A binder for this bacterial transketolase C-terminal domain-containing protein had to suit a chemically mixed site. Acidic and basic side chains lay close together there, beside nonpolar patches and the exposed backbone of a strand, so a group that suited one neighbour could easily repel the next.

Target sequence: MKKRSGKDVTIVATAIMVHKALEAAKELEAEGIDVEIIDPRTLVPLDEETIIESVKKTGKCIVVHEAVKRGGYGGEIASMIAESEAFDYLDAPIKRLGGLAVPIPYNPTLEKAVIPQVPDIIEAAKELVRS

Starting nanobody: QVQLVESGGGLVQAGDSLRLSCAASGLPGSIYEMGWFRQAPGREREFVASIRYDGITEYGTDSVKGRFAISRDNAKNTMYLQMNSLKPEDTAVYYCAAELLLRPGYYEFYWGQGTQVTVSS

A model of the two together, with the target as the first chain:
């Protein structure tokens, strides 16, 4: 489901990250960066179509999620984009902001930086537009 | 500049084996994960296999999982795909992909230009 229309960058956000992406969009708009926000939690075939059409339009994609990544490319949104025609429209590498995969041994300081925050989303969008 | 260079493709007969390689260079960070996608003529790209920095692997379908094995050499920043018991339906351009970890929680995805694998009956 599209939560915000935009022309410069596609942000695919899951769960609580939708709220953070919407807050980031307000600051980005003031800086002239118009982000499109997609929550893929709705109908799966429809969500894929919405993401593909958005990336074809903007050419730039950020995936934002709070969960720690498990497994490989097969279940991820970046993999879905790579399997689609949107792949040929990308102007820059896809950025992903997510929870840390925590190797052993674990560092407690890194635990505090597990979930993306509004400033992280803002910086990722600025880097992508300016690249 | 990040570069992913595939090699090892070619023409083989059904039942043969091939080993694909993907060498990564120009890395601004560490390789979190590498993988393979393929695209047959007139078909959409499909996920084949991936391997994480910690050795966890994933395969796209059961028919691939039993015949293909992915591995990586972290010291060389190189990933391999061993393809056994090749079938004509494995004919495709095989693309290397890598996910780089640039800083905590920040990843970027890159793709190579592909290598052709052709399996004749």
């Amino acid at each position: 489901m599209k939560k915000r229309s935009g022309k410069d960058v596609t942000i695919v956000a899951t769960a609580i990250m939708v709220h953070k992406a919407l807050e980031a969009a307000k600051e980005l708009e003031a800086e002239g960066i118009d982000v499109e926000i997609i929550d893929p939690r709705t109908l799966v075939p429809l969500d894929e179509e919405t993401i593909i059409e958005s990336v074809k339009k903007t050419g730039k994609c950020i995936v934002v999620h709070e969960a720690v990544k498990r497994g490989g490319y097969g279940g991820e949104i970046a993999s879905m984009i790579a399997e689609s025609e949107a792949f040929d429209y990308l102007d820059a590498p896809i950025k992903r902001l997510g929870g840390l995969a925590v190797p052993i041994p674990y560092n407690p300081t890194l635990e505090k930086a597990v979930i993306p925050q509004v400033p992280d989303i803002i910086e990722a969008a600025k880097e992508l537009v300016r690249s | 500049q990040v570069q992913l260079v595939e090699s090892g493709g070619g023409l083989v007969q059904a039942g043969d084996s091939l080993r694909l390689s993907c060498a990564a260079s120009g890395l601004p960070g560490s390789i979190y994960e590498m993988g393979w996608f393929r695209q047959a003529p007139g078909r959409e790209r499909e996920f084949v296999a991936s391997i994480r920095y910690d050795g966890i692997t994933e395969y796209g379908t059961d028919s691939v999982k039993g015949r293909f094995a992915i591995s990586r050499d972290n010291a060389k920043n190189t990933m391999y795909l061993q393809m056994n018991s090749l079938k004509p339906e494995d004919t495709a351009v095989y693309y290397c992909a890598a996910e780089l970890l640039l800083r905590p929680g920040y990843y970027e995805f890159y793709w190579g230009q592909g290598t052709q694998v052709t399996v004749s009956s």

All structures and outcomes described here came from computation, with no affinity measured. Residues are numbered sequentially along each chain, without an antibody numbering scheme.

In the starting model, the binder's CDR3 paired with the target backbone at Ile94, Arg96 and Gly98, while framework residues Phe37 and Phe47 rested against target Tyr73. Each trial was built on the best design so far, the current lead, and compared with it.

Carrying F109Y in CDR3, the complex in the first trial was predicted to be more stable than the starting one. Binder Phe109 had sat among target Tyr73, Ala78, Ile94 and Arg96. Tyrosine kept those contacts and the backbone hydrogen bond to Ile94, and added hydrogen bonds to target Glu76 and Arg96. Its hydroxyl probably satisfied the polar rim of the pocket at no cost in packing. The change was carried forward.

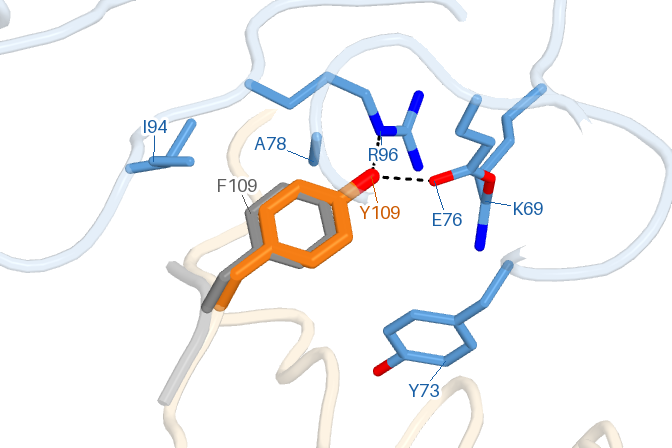
F109Y is shown among target Tyr73, Glu76 and Arg96, with the old side chain gray, the new one orange and target residues blue. In every panel, a dashed line is a polar contact in that particular model; only those that persist from model to model count as bonds in the text.

Introduced into CDR3, Y107W gave a predicted affinity that was severely compromised. Binder Tyr107 had lain against target Arg96, paired with its backbone and hydrogen-bonded to the backbone of target Gly99. The variant could not be placed reliably on the target, so its contacts were unknown. Tryptophan is bulkier and lacks the hydroxyl, and either difference may have mattered.

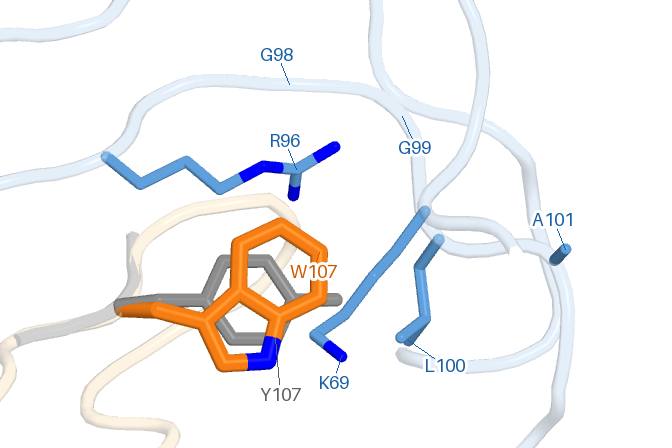
Y107W is shown near target Arg96, Gly98 and Gly99.

Applied together, E33P in CDR1 and Y107Q in CDR3 were predicted to be highly detrimental to binding. Binder Glu33 had formed a salt bridge with target Lys69 and touched target Gly72 and Tyr73. Proline removed that charge, while glutamine removed the ring lying on target Arg96. No dependable binding geometry emerged, and this trial could not divide the blame.

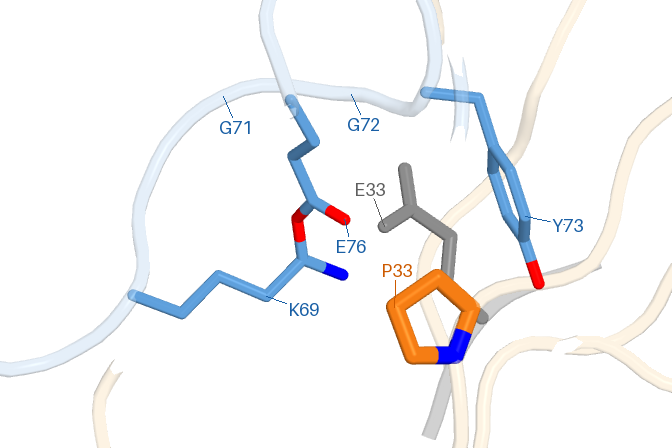
E33P, overlaid on the current lead's pose, is shown near target Lys69, Gly72 and Tyr73.

When L101F was introduced in CDR3, the modelled complex was tighter. Binder Leu101 had made no lasting contact, whereas phenylalanine reached Ala101, Val102 and Pro103 in a target loop. Binder Tyr53 also gained contacts with target Ile104 and Pro105, as did binder Pro104 with target Ala101. The larger, flat side chain apparently covered nonpolar surface that leucine had left unused. This variant became the current lead.

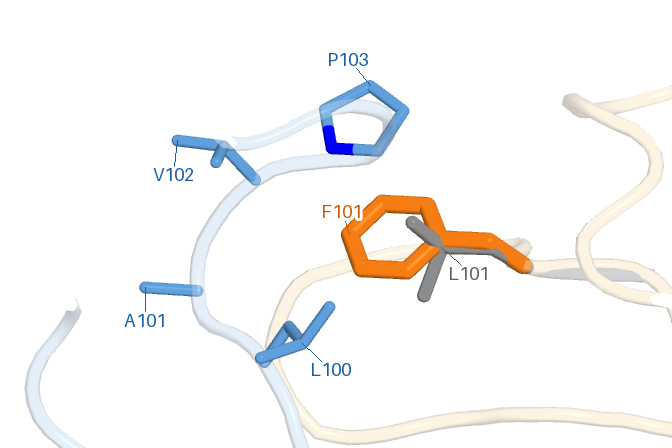
L101F is shown beside target Leu100, Ala101, Val102 and Pro103.

With P104D and Y107K in CDR3, the computed complex appeared far less stable than the current lead's. Binder Pro104 had touched target Ala101, and Tyr107 by now lay against target Arg96 and Gly99 and hydrogen-bonded to the backbone of target Leu100. The variant's placement was uncertain. Losing proline may have loosened the loop, and lysine would have brought positive charge near target Arg96, but neither effect was isolated.

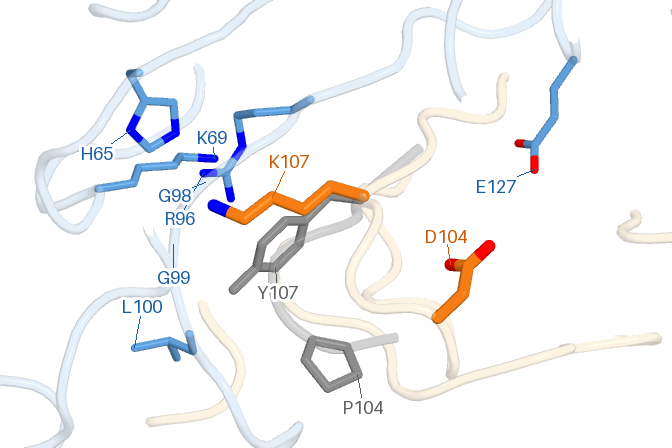
P104D and Y107K, overlaid on the current lead's pose, are shown with target Arg96, Gly99 and Leu100.

Made together, Y32F in CDR1 and R103N in CDR3 gave a much poorer predicted affinity. Binder Tyr32 had leaned on target Lys69, and binder Arg103 had formed a salt bridge with Glu127 on a target helix. Phenylalanine retained the ring, whereas asparagine gave up the charge. That made the salt bridge a plausible suspect, although a double change with no trustworthy structure could not establish it.

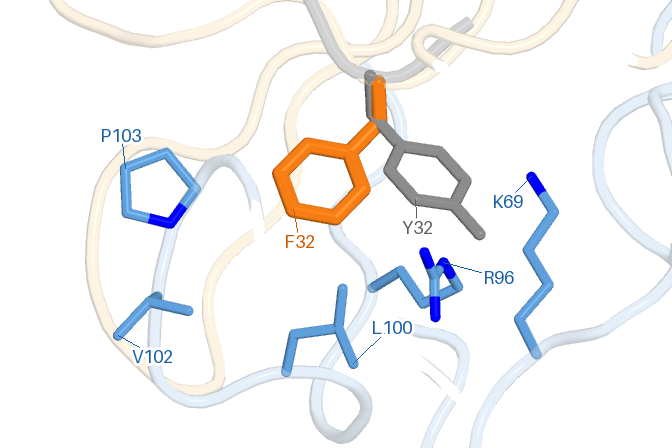
Y32F, overlaid on the current lead's pose, is shown near target Lys69, Arg96 and Leu100.

Applied to CDR3, Y109E was predicted to be very harmful to binding. Binder Tyr109 had combined aromatic packing with hydrogen bonds to target Glu76 and Arg96. Glutamate yielded no convincing arrangement of the complex. It would probably have underfilled the pocket and set a negative charge beside target Glu76, suggesting that polarity helped here when it came on a ring.

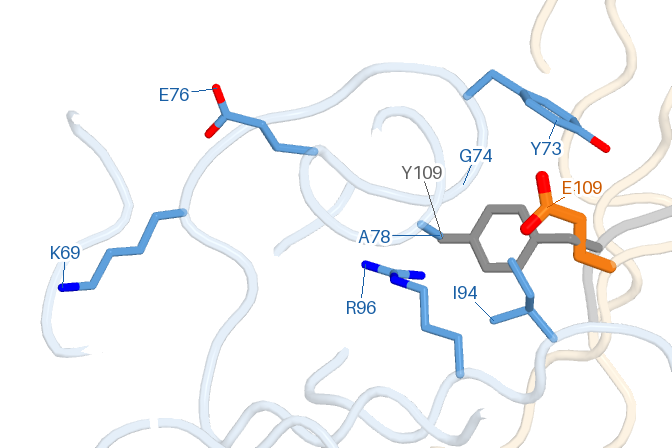
Y109E is shown among target Tyr73, Glu76, Ile94 and Arg96.

When R52S was introduced in CDR2, the modelled complex was weaker. Binder Arg52 had hydrogen-bonded to the backbone of target Arg70, while serine only grazed target Gly71. Binder Tyr32 and Glu33 gained hydrogen bonds to the target backbone, but Tyr32 lost its packing against target Lys69, and binder Phe47 its contact with target Gly74. An arginine near another arginine can look unfavourable, yet here its reach seemed useful.

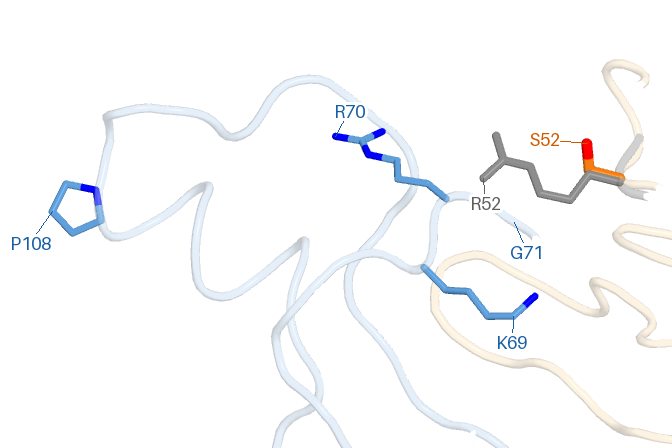
R52S is shown near target Lys69, Arg70 and Gly71.

Carrying M34L in CDR1 along with R52S, the complex was predicted to be far less stable than the current lead's. Binder residue 34 only brushed target Tyr73 as either methionine or leucine, and Ser52 held no persistent contact. Despite some new contacts elsewhere, binder Tyr53 came away from target Ile104 and Pro105, and binder Phe101 from target Pro103. Since R52S alone had cost less, Met34 may have helped to position the binding loops from within.

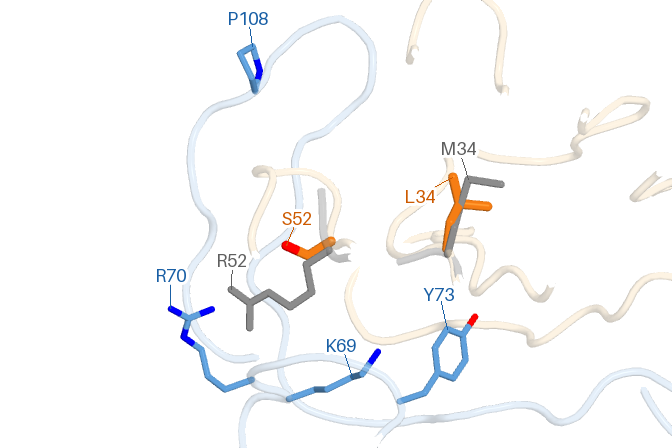
M34L and R52S are shown with target Lys69, Arg70 and Tyr73.

Introduced into CDR3, Y106F and Y110R gave an improved predicted affinity. Binder Tyr106 had touched target Leu97 and Asp120, with hydrogen bonds to target Glu123 and the Asp120 backbone. Phenylalanine gave up those bonds but lay against all three residues. Binder Arg110 kept its predecessor's contact with target Pro93, which binder Glu108 now also touched, and binder Tyr32 reached target Leu100. The contacts did not clearly explain the gain, and neither change could be credited alone. Both were carried forward.

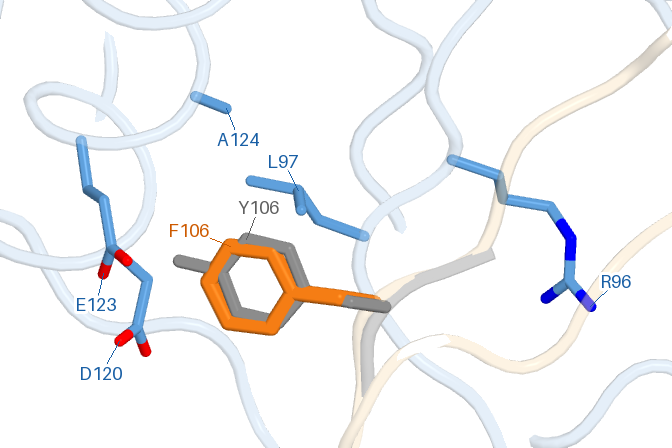
Y106F is shown beside target Leu97, Asp120 and Glu123.

Applied to this new lead, Y32D in CDR1 and P104I in CDR3 were predicted to be detrimental to binding. Binder Tyr32 had rested on target Lys69 and Leu100, but aspartate scarcely reached target Lys69 and Arg96. Isoleucine traded proline's contact with target Ala101 for glancing ones with target Leu110 and Val114. Although contacts formed elsewhere, binder Phe101 lost its hold on target Ala101, Val102 and Pro103, so poorer coverage of that loop was a likely cause.

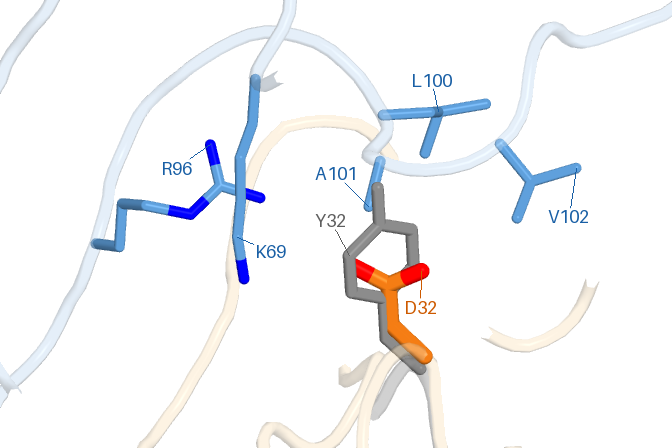
Y32D is shown near target Lys69, Arg96 and Leu100.

When R103I was introduced in CDR3, the predicted complex was much weaker. In the current lead, binder Arg103 formed salt bridges with both Glu123 and Glu127 of the target. Isoleucine offered only hydrocarbon to this acidic patch, and the variant had no well-defined position on the target.

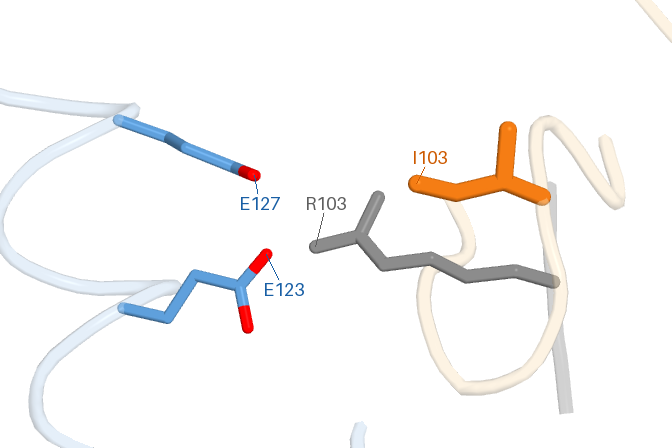
R103I, overlaid on the current lead's pose, is shown with target Glu123 and Glu127.

With R103G at the same position, the modelled complex also appeared far less stable than the current lead's, again without a reliable structure. Glycine could neither crowd the target glutamates nor pair with them. The simplest reading was that glycine, isoleucine and the earlier asparagine all lacked a long, positively charged side chain.

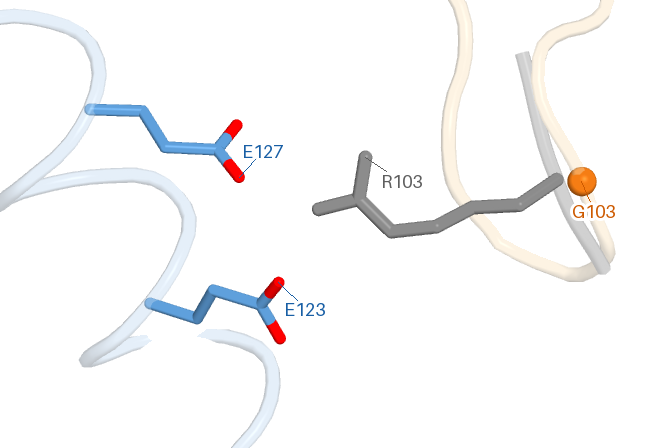
R103G, overlaid on the current lead's pose, is shown with target Glu123 and Glu127.

Introduced into CDR1, E33K gave a compromised predicted affinity. Binder Glu33 had paired with target Lys69 while sitting near the like charge of target Glu76. Lysine reversed this, pairing with Glu76 and sitting near Lys69. It still touched target Tyr73, but lost the hydrogen bond to that residue's backbone and the contact with target Gly72, and binder Phe101 slipped off target Ala101. The reversal apparently exchanged one repulsion for another while fitting less well.

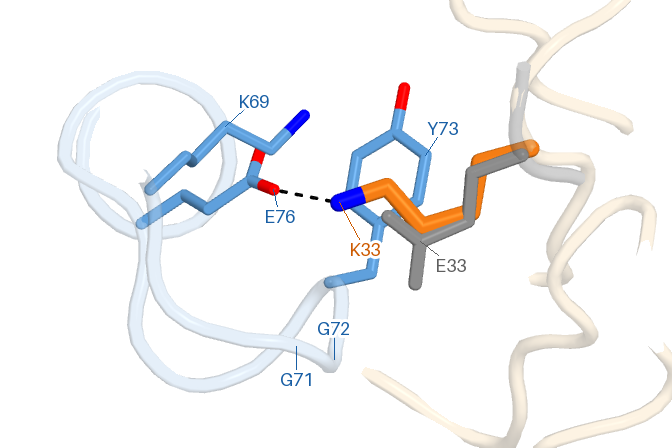
E33K is shown among target Lys69, Tyr73 and Glu76.

Applied alone, E33P was predicted to be strongly detrimental to binding, so it did not need Y107Q to do harm. No credible placement was found. Proline could not replace the salt bridge from binder Glu33 to target Lys69, and its constrained backbone may also have distorted CDR1, which would explain why it fared worse than lysine.

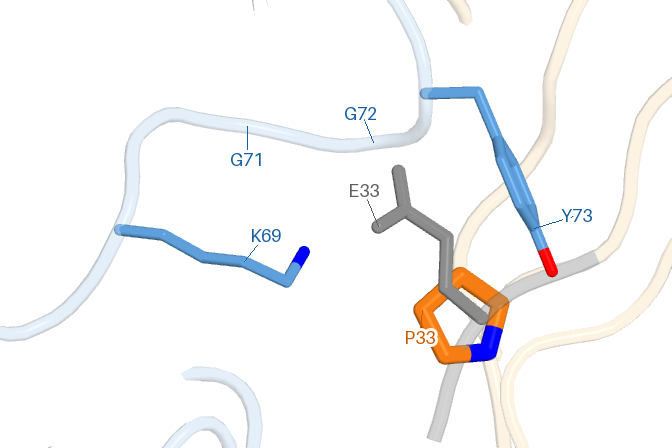
E33P, overlaid on the current lead's pose, is shown near target Lys69, Gly71, Gly72 and Tyr73.

The best design carried F109Y, L101F, Y106F and Y110R. It was predicted to bind far better than the starting nanobody, with moderate confidence in the modelled interface.

Final sequence: QVQLVESGGGLVQAGDSLRLSCAASGLPGSIYEMGWFRQAPGREREFVASIRYDGITEYGTDSVKGRFAISRDNAKNTMYLQMNSLKPEDTAVYYCAAELFLRPGFYEYRWGQGTQVTVSS

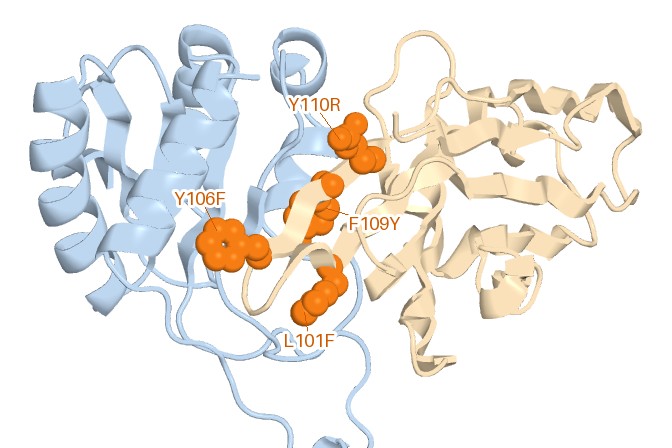
The whole final complex is shown with the target pale blue, the binder pale orange and the changed side chains as orange spheres.

The predictions favored a binder whose CDR3 paired with the target's strand and presented well-fitted aromatic rings: Tyr107 against target Arg96, Tyr109 with its hydroxyl reaching target Glu76 and Arg96, and Phe101 on the nonpolar target loop. Binder Phe106 and Arg110 were favored as a pair. Among charged binder residues, the models preferred Arg103 facing target Glu123 and Glu127, Glu33 beside target Lys69, and Arg52 reaching the backbone of target Arg70. Framework Phe37, Arg45, Phe47 and Trp111 also lined the interface but went untested. The predictions argued against removing or reversing the charges at binder positions 33, 52 and 103, replacing Tyr107, putting an acid at position 109, or making changes that drew Phe101 away from the target.